Side-chain changes in a nanobody against an enterococcal LytTR family protein

Target, a LytTR family DNA-binding domain-containing protein from Enterococcus: MKDSQTEKNQIQKVLNSCHQKTFIDRLPNQRHLSFLMGSRSIRVDISTIYFIETSPTPHKLILYGEDIMYEFYGKMDDLTDEYPELLRVHKSFLINPHQIKSIDYKSRTIIFPEEYSCNFPLVKTKLLKKMFHN

Starting binder, a nanobody (VHH): EVQLVESGGGLVQPGGSLRLSCAASGYTSNIIRVGWYRQAPGKGREFVAAIIVDVDERYADSVKGRFTISRDNSKNTVYLQMNSLRAEDTAVYYCAAIVAGRGFRAYWGQGTQVTVSS

Here is the predicted structure of the unmutated complex.
């Protein structure tokens, strides 16, 4: 027979966790980017994403983030449409502006943590300066 | 600071039309994208349409040919003309503005209910 007090304590821990998730889910912004990888549905917290790029493999994308890397089927335009929190800087790159570590304007390179980087075209220079440096 | 107010939702019969408005106020000169999203009961948020600076308008496949997004810069307002409405278009419709001028921020409106029912 289970201990009623121990069960109530476990339920309270679950409720506290659910309360935090419910509060986050109530915000109008999506907090997660979702995709299928084989038979699994993967959810990634958008705040942990550095950027997404087109894969050399046709019809696939590669997501880089905090201690994660995923390759999955997807279209860059679909992600750009669905996730306004991310910035399309290049036909091949969709970035998280809040994860930018530095921008090298001479080489036109955006530097993320863990030494990840991607390029941007000259026409995006003014936008990136305005966004990143005020 | 950008504030967005949606309006124009309501009850309409299948095949009918509605026009949604998203009025923007505040620091609107650095808006680079305005989009419409919808959320039906028990479902996640779904992209509907967007106007993007220097890029053609974008539409979800499910609304192409039926919905038209447009902008009236003199009123800082974006419209979503919804024609040939179907029951599956029933949702709360939200507009979102992406501002890139002092950082990068997404601002969302409060939503407007669209109900398509006979």
């Amino acid at each position: 027979m289970k201990d009623s007090q121990t069960e109530k304590n476990q339920i309270q821990k679950v409720l506290n966790s659910c309360h935090q998730k419910t509060f986050i889910d109530r915000l109008p912004n999506q907090r997660h980017l979702s995709f299928l990888m084989g038979s699994r549905s993967i959810r990634v917290d958008i705040s942990t994403i550095y950027f997404i790029e087109t894969s050399p493999t046709p019809h696939k994308l590669i997501l880089y983030g905090e201690d994660i890397m995923y390759e999955f089927y997807g279209k860059m335009d679909d992600l750009t449409d669905e996730y306004p929190e991310l910035l399309r800087v290049h036909k091949s790159f969709l970035i998280n502006p809040h994860q930018i570590k530095s921008i090298d304007y001479k080489s036109r390179t955006i530097i993320f943590p863990e030494e990840y980087s991607c390029n941007f075209p000259l026409v995006k220079t003014k936008l990136l300066k305005k966004m990143f440096h005020n | 600071e950008v504030q967005l107010v949606e309006s124009g939702g309501g009850l309409v019969q299948p095949g009918g039309s509605l026009r949604l408005s998203c009025a923007a106020s505040g620091y609107t000169s650095n808006i680079i994208r305005v989009g419409w999203y919808r959320q039906a009961p028990g479902k996640g948020r779904e992209f509907v349409a967007a106007i993007i600076v220097d890029v053609d308008e974008r539409y979800a496949d499910s609304v192409k040919g039926r919905f038209t997004i447009s902008r009236d810069n003199s009123k800082n307002t974006v419209y979503l003309q919804m024609n040939s409405l179907r029951a599956e278009d029933t949702a709360v419709y939200y507009c979102a503005a992406i501002v890139a001028g002092r950082g990068f921020r997404a601002y969302w409106g409060q939503g407007t209910q669209v109900t398509v029912s006979s």

The site centres on the target's stretch from Asp77 to Leu87, where acidic side chains lie beside Pro84. It also takes in the loop around Pro28 and helical residues including Pro97, His98, Lys130 and Met131. The nanobody meets it with all three CDRs and part of its framework. Residues are numbered sequentially along each chain, not by an antibody scheme.

All structures and binding outcomes here are computed, and none has been checked by experiment. Each variant is made from the baseline, the best design so far, and compared with it.

1. F104D changes the binder's CDR3 residue Phe104, which packs against the target's Glu85, Leu87, Pro97 and Met131 and hydrogen-bonds through its backbone to His98. Following F104D, the complex shows severely impaired predicted binding. No reliable pose emerges. Aspartate probably fails to fill this largely nonpolar pocket and brings a negative charge close to Glu85.

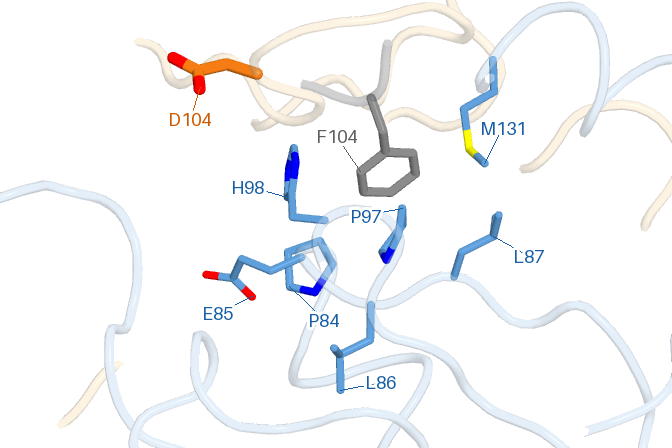
F104D on the baseline pose near target Glu85, Leu87, Pro97 and Met131, with the old side chain gray, the new one orange and target residues blue. Dashes in these pictures mark polar contacts in a single prediction; a bond that most other predictions lack is treated as absent in the text.

2. A100K replaces Ala100 in CDR3, which only grazes the target's Leu127 and Lys130. Against the baseline, A100K likely loses on predicted binding by a wide margin. The variant finds no dependable placement. A long, positive side chain may be both crowded here and repelled by Lys130.

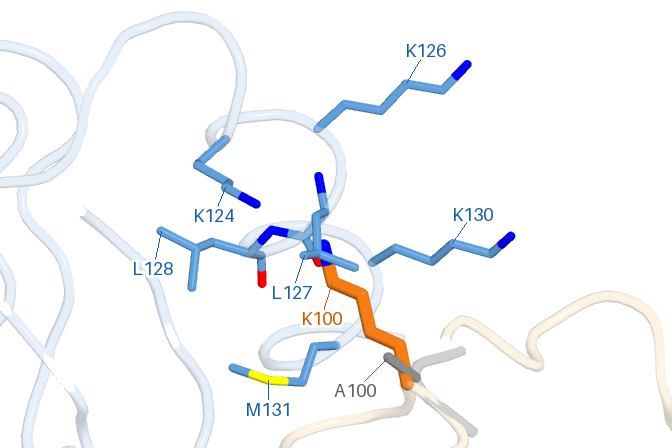
A100K on the baseline pose near target Lys126, Leu127 and Lys130.

3. I98Y and G103H alter two CDR3 residues: Ile98 rests on the target's Pro84, and Gly103 shares a backbone hydrogen bond with the target's Met131. This variant is predicted to bind far less tightly than the baseline. Its pose is uncertain. Both changes add bulk at close contacts, and either could be responsible.

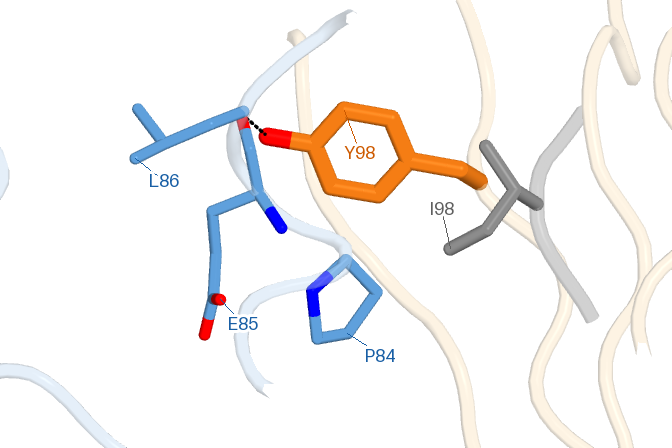
I98Y near target Pro84, Glu85 and Leu86.

4. G101P affects Gly101 in CDR3, which lies lightly against the target's Lys130 and Asn134. Predicted binding after G101P is much weaker. No convincing complex forms. Since glycine contributes little contact, proline more likely interferes by restricting the shape of the loop.

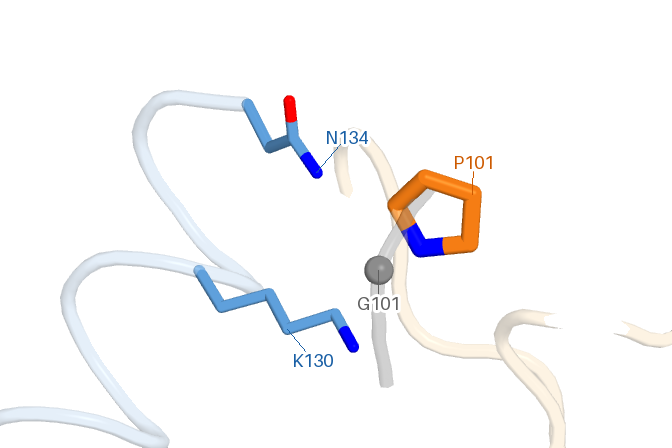
G101P near target Lys130 and Asn134.

5. N30S shortens Asn30 in CDR1, a hydrogen-bond partner of the target's Lys130. With N30S, the complex is expected to be about as stable as before. Serine merely brushes Lys130, while the binder's Phe47 gains contact with the target's Glu82. The lost bond appears to be worth little, and the baseline keeps Asn30.

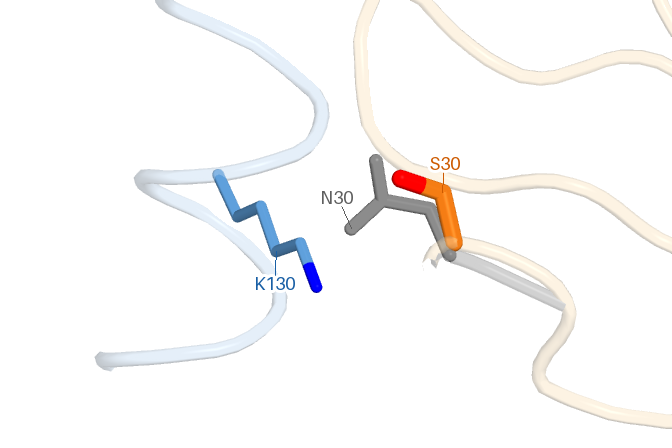
N30S beside target Lys130, with the old binder laid onto the new pose.

6. F104Y adds a hydroxyl to the binder's ring that lies among the target's Glu85, Leu87, Pro97 and Met131. After F104Y, the binder is predicted to hold the target far more tightly than the baseline does. Tyr104 keeps that packing and the backbone bond to His98, and adds hydrogen bonds to the backbone of Pro84 and Leu86. The binder's Arg33 and Phe47 also gain packing on Pro84 and Glu82, respectively. The hydroxyl probably satisfies backbone groups that phenylalanine cannot pair with. This variant becomes the baseline.

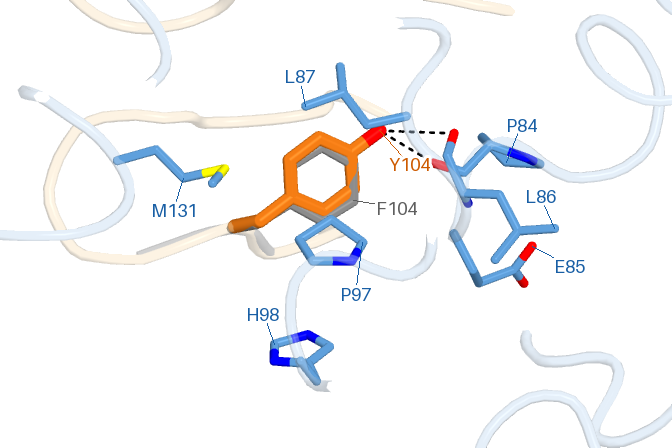
F104Y among target Pro84, Glu85, Leu86, Leu87, Pro97 and Met131.

7. R58M and Y104L replace the CDR2 arginine that forms a salt bridge with the target's Asp81 and the CDR3 tyrosine in the pocket. Following these changes, computed binding is greatly impaired. No pose can be trusted. Methionine has no charge and leucine has neither ring nor hydroxyl, but the two costs cannot be separated.

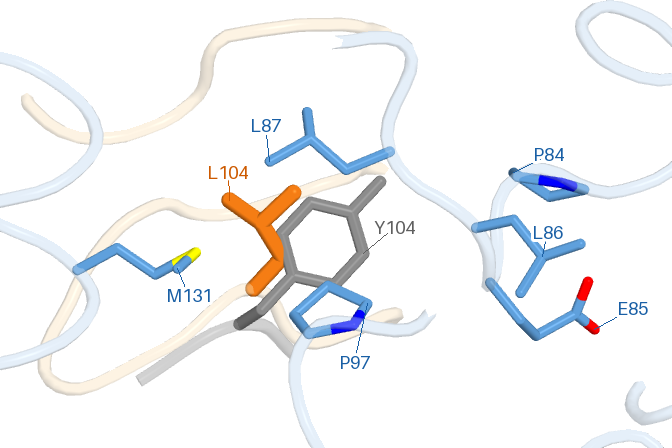
Y104L on the baseline pose near target Pro84, Leu87, Pro97 and Met131.

8. E57P changes Glu57 in CDR2, which has no lasting contact with the target. Against the baseline, E57P likely loses on predicted binding. Proline makes no steady contact either, and the binder's Arg33 stops packing on the target's Pro84. An indirect effect on the backbone next to the binder's Arg58 is plausible, though the contacts do not establish it.

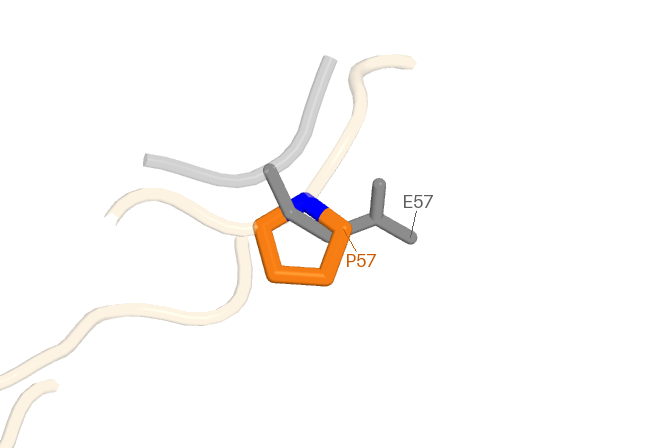
E57P, with no target residue close enough to be drawn.

9. R33K and Y104V change the pocket tyrosine together with Arg33 in CDR1, which hydrogen-bonds to the backbone of the target's Thr80 and Asp81 and packs on Pro84. The variant is modelled to bind much less tightly than the baseline. It has no well-defined pose. Lysine keeps the charge but lacks arginine's flat array of hydrogen-bond donors, and valine is probably too small for the pocket. Either could account for the loss.

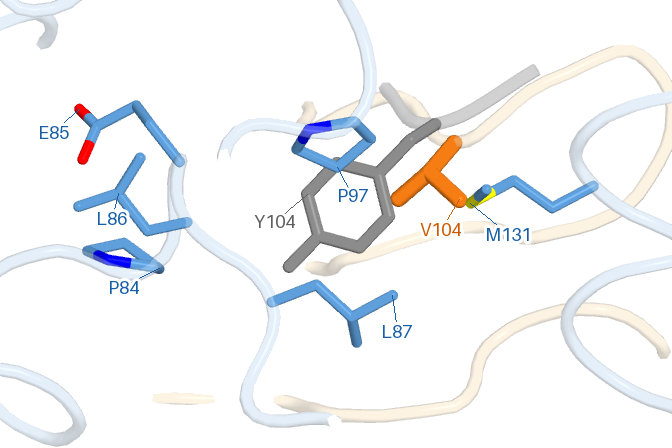
Y104V on the baseline pose near target Pro84, Leu87, Pro97 and Met131.

10. R33L changes only the binder's Arg33, with its contacts to the target's Thr80, Asp81 and Pro84. Predicted binding after R33L is far weaker. The binder cannot be placed reliably. Leucine could offer packing but no side-chain hydrogen bonds, suggesting that this acidic end of a target helix needs arginine's donors, its charge, or both.

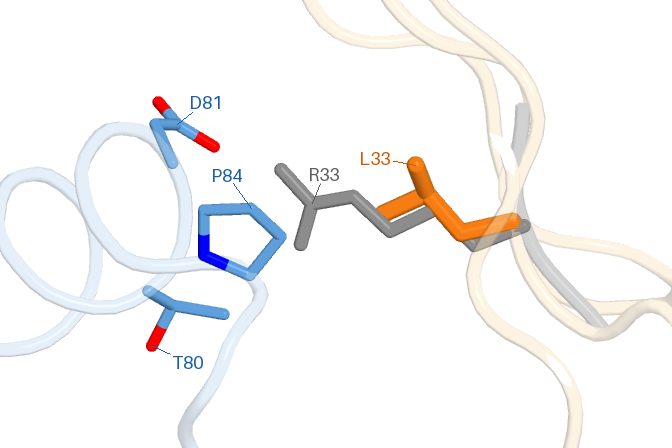
R33L on the baseline pose near target Thr80, Asp81 and Pro84.

11. V34M and I98V alter Val34 in CDR1, which makes no persistent target contact, and Ile98 in CDR3, which packs on the target's Pro84. With both changes, the complex is expected to be more stable. Val98 still touches Pro84, Met34 stays out of the interface, and the binder's Arg102 now packs on the target's Asn134. The pair may let CDR3 settle differently, but neither change can be credited alone. Both enter the baseline.

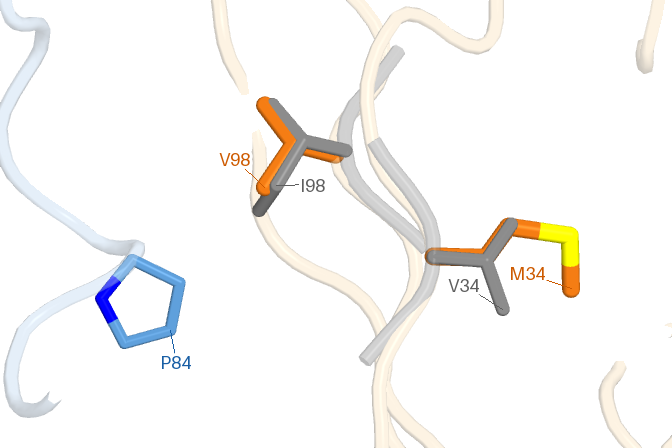
I98V and V34M, with target Pro84.

12. R33D and G101P replace the binder's arginine at the target's Thr80, Asp81 and Pro84, and its glycine skimming Lys130, Met131 and Asn134. Afterwards the binder is predicted to hold on far more loosely than the baseline does. No credible pose results. Aspartate would face the like-charged Asp81, but G101P was damaging by itself in variant 4 and could suffice here.

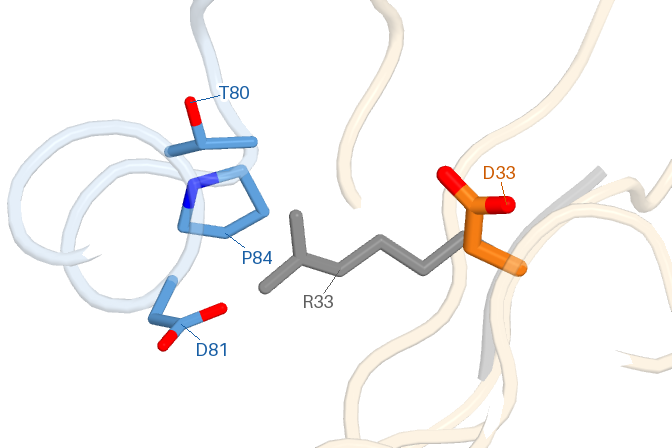
R33D on the baseline pose near target Thr80, Asp81 and Pro84.

13. R33T and Y104F change the binder's two side chains that hydrogen-bond to the target backbone at Thr80 and Asp81 and at Pro84 and Leu86. Following this pair, the complex shows sharply impaired predicted binding. Thr33 makes no steady contact, while Phe104 keeps the pocket packing and its backbone bond to His98 but loses the hydroxyl's bonds. Variants 6 and 10 suggest that both changes contribute.

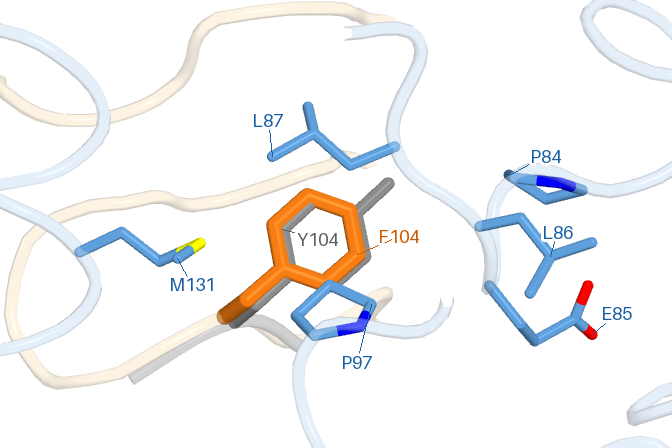
Y104F among target Pro84, Glu85, Leu86, Leu87, Pro97 and Met131.

14. R102S shortens Arg102 in CDR3, which packs on the target's Asn134. Against the baseline, R102S likely ties on predicted binding. Serine only grazes Lys130, Met131 and Asn134, so arginine's packing seems dispensable and is unlikely to explain variant 11. The baseline retains Arg102.

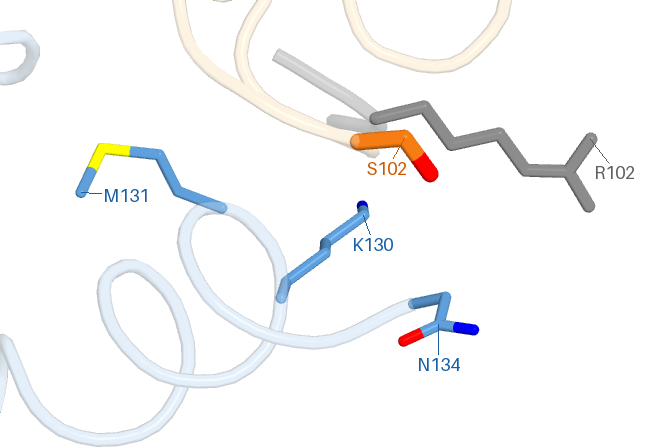
R102S near target Lys130, Met131 and Asn134.

15. A106S adds a hydroxyl to Ala106 in CDR3, which just reaches the target's Pro84. This variant is predicted to bind about as tightly as the baseline. Ser106 lightly touches Glu85 and apparently finds no useful hydrogen bond. The change is not kept.

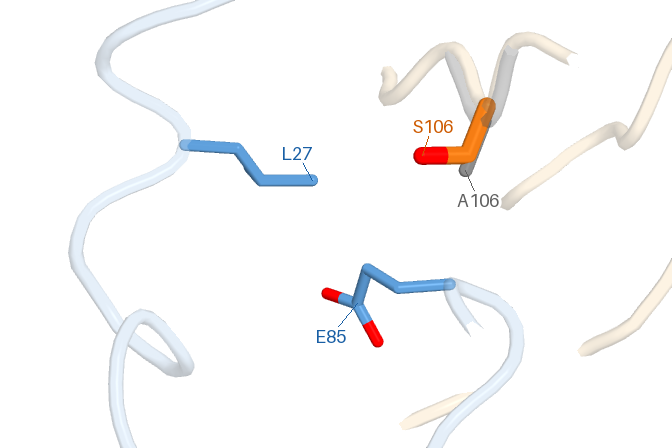
A106S near target Leu27 and Glu85, with the old binder laid onto the new pose.

16. G103K and R105L flank the binder's Tyr104: Gly103 bonds backbone to backbone with the target's Met131, and Arg105 has no steady contact. Computed binding after these changes is much weaker. The pose shifts, Lys103 loses the Met131 bond and only brushes His98, and Leu105 packs into the pocket used by Tyr104 in the baseline. The binder's Ile32 gains contact with Leu127, and Arg33 gains a salt bridge to Asp81 but loses its bond to that residue's backbone and its packing on Pro84. Arg102 leaves Asn134. CDR3 appears to slip out of register, though either change could drive this.

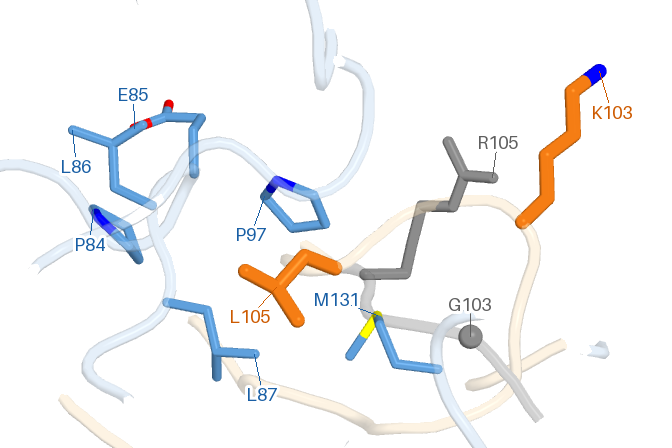
R105L and G103K near target Glu85, Leu87, Pro97 and Met131, with the old binder laid onto the new pose.

17. A106V enlarges the binder's Ala106, in marginal contact with the target's Pro84. With A106V, the complex is expected to be more stable. Val106 packs on both Pro84 and Glu85, while the binder's Val98 no longer packs on Pro84. The branched nonpolar side chain probably covers surface that alanine and serine hardly reach. This variant becomes the baseline.

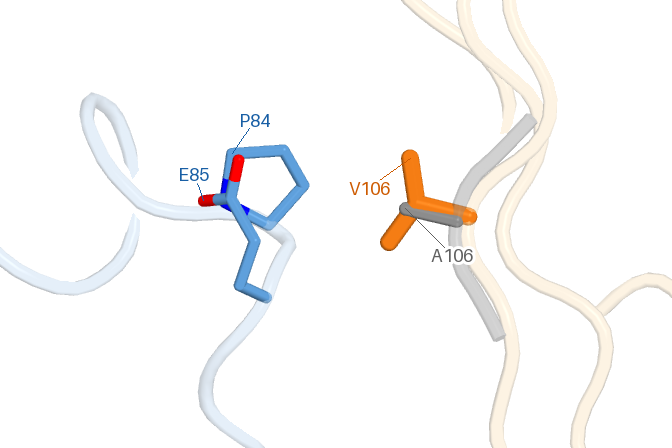
A106V beside target Pro84 and Glu85.

The best design carries V34M, I98V, F104Y and A106V, and is predicted to bind far better than the starting nanobody: EVQLVESGGGLVQPGGSLRLSCAASGYTSNIIRMGWYRQAPGKGREFVAAIIVDVDERYADSVKGRFTISRDNSKNTVYLQMNSLRAEDTAVYYCAAVVAGRGYRVYWGQGTQVTVSS

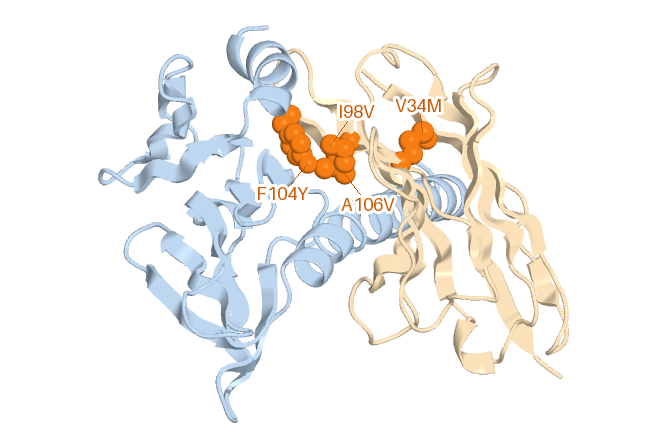
The final complex, with the target pale blue, the binder pale orange and side chains that differ from the start as orange spheres.

The predictions favor a binder with two anchors that pair with the target's backbone. Tyrosine at binder position 104 fills the pocket of Glu85, Leu87, Pro97 and Met131 while bonding to Pro84 and Leu86. Arginine at 33 bonds to Thr80 and Asp81. Around them, the modelled interface uses the binder's Arg58 against Asp81 and framework residues Tyr37, Arg45, Phe47 and Trp108 against Pro28 and the stretch from Asp81 to Glu85, although none of these is tested alone. A modest nonpolar side chain, valine, is preferred at 106, and Met34 with Val98 is favored as a pair. Positions 30 and 102 tolerate serine.

The predictions disfavor aspartate at 104, leucine at 33, lysine at 100 and proline at 57 or 101. Every paired change that removes Arg33, Tyr104 or Gly103 also fares badly, so the safer course is to keep both anchors and leave the glycines of CDR3 in place.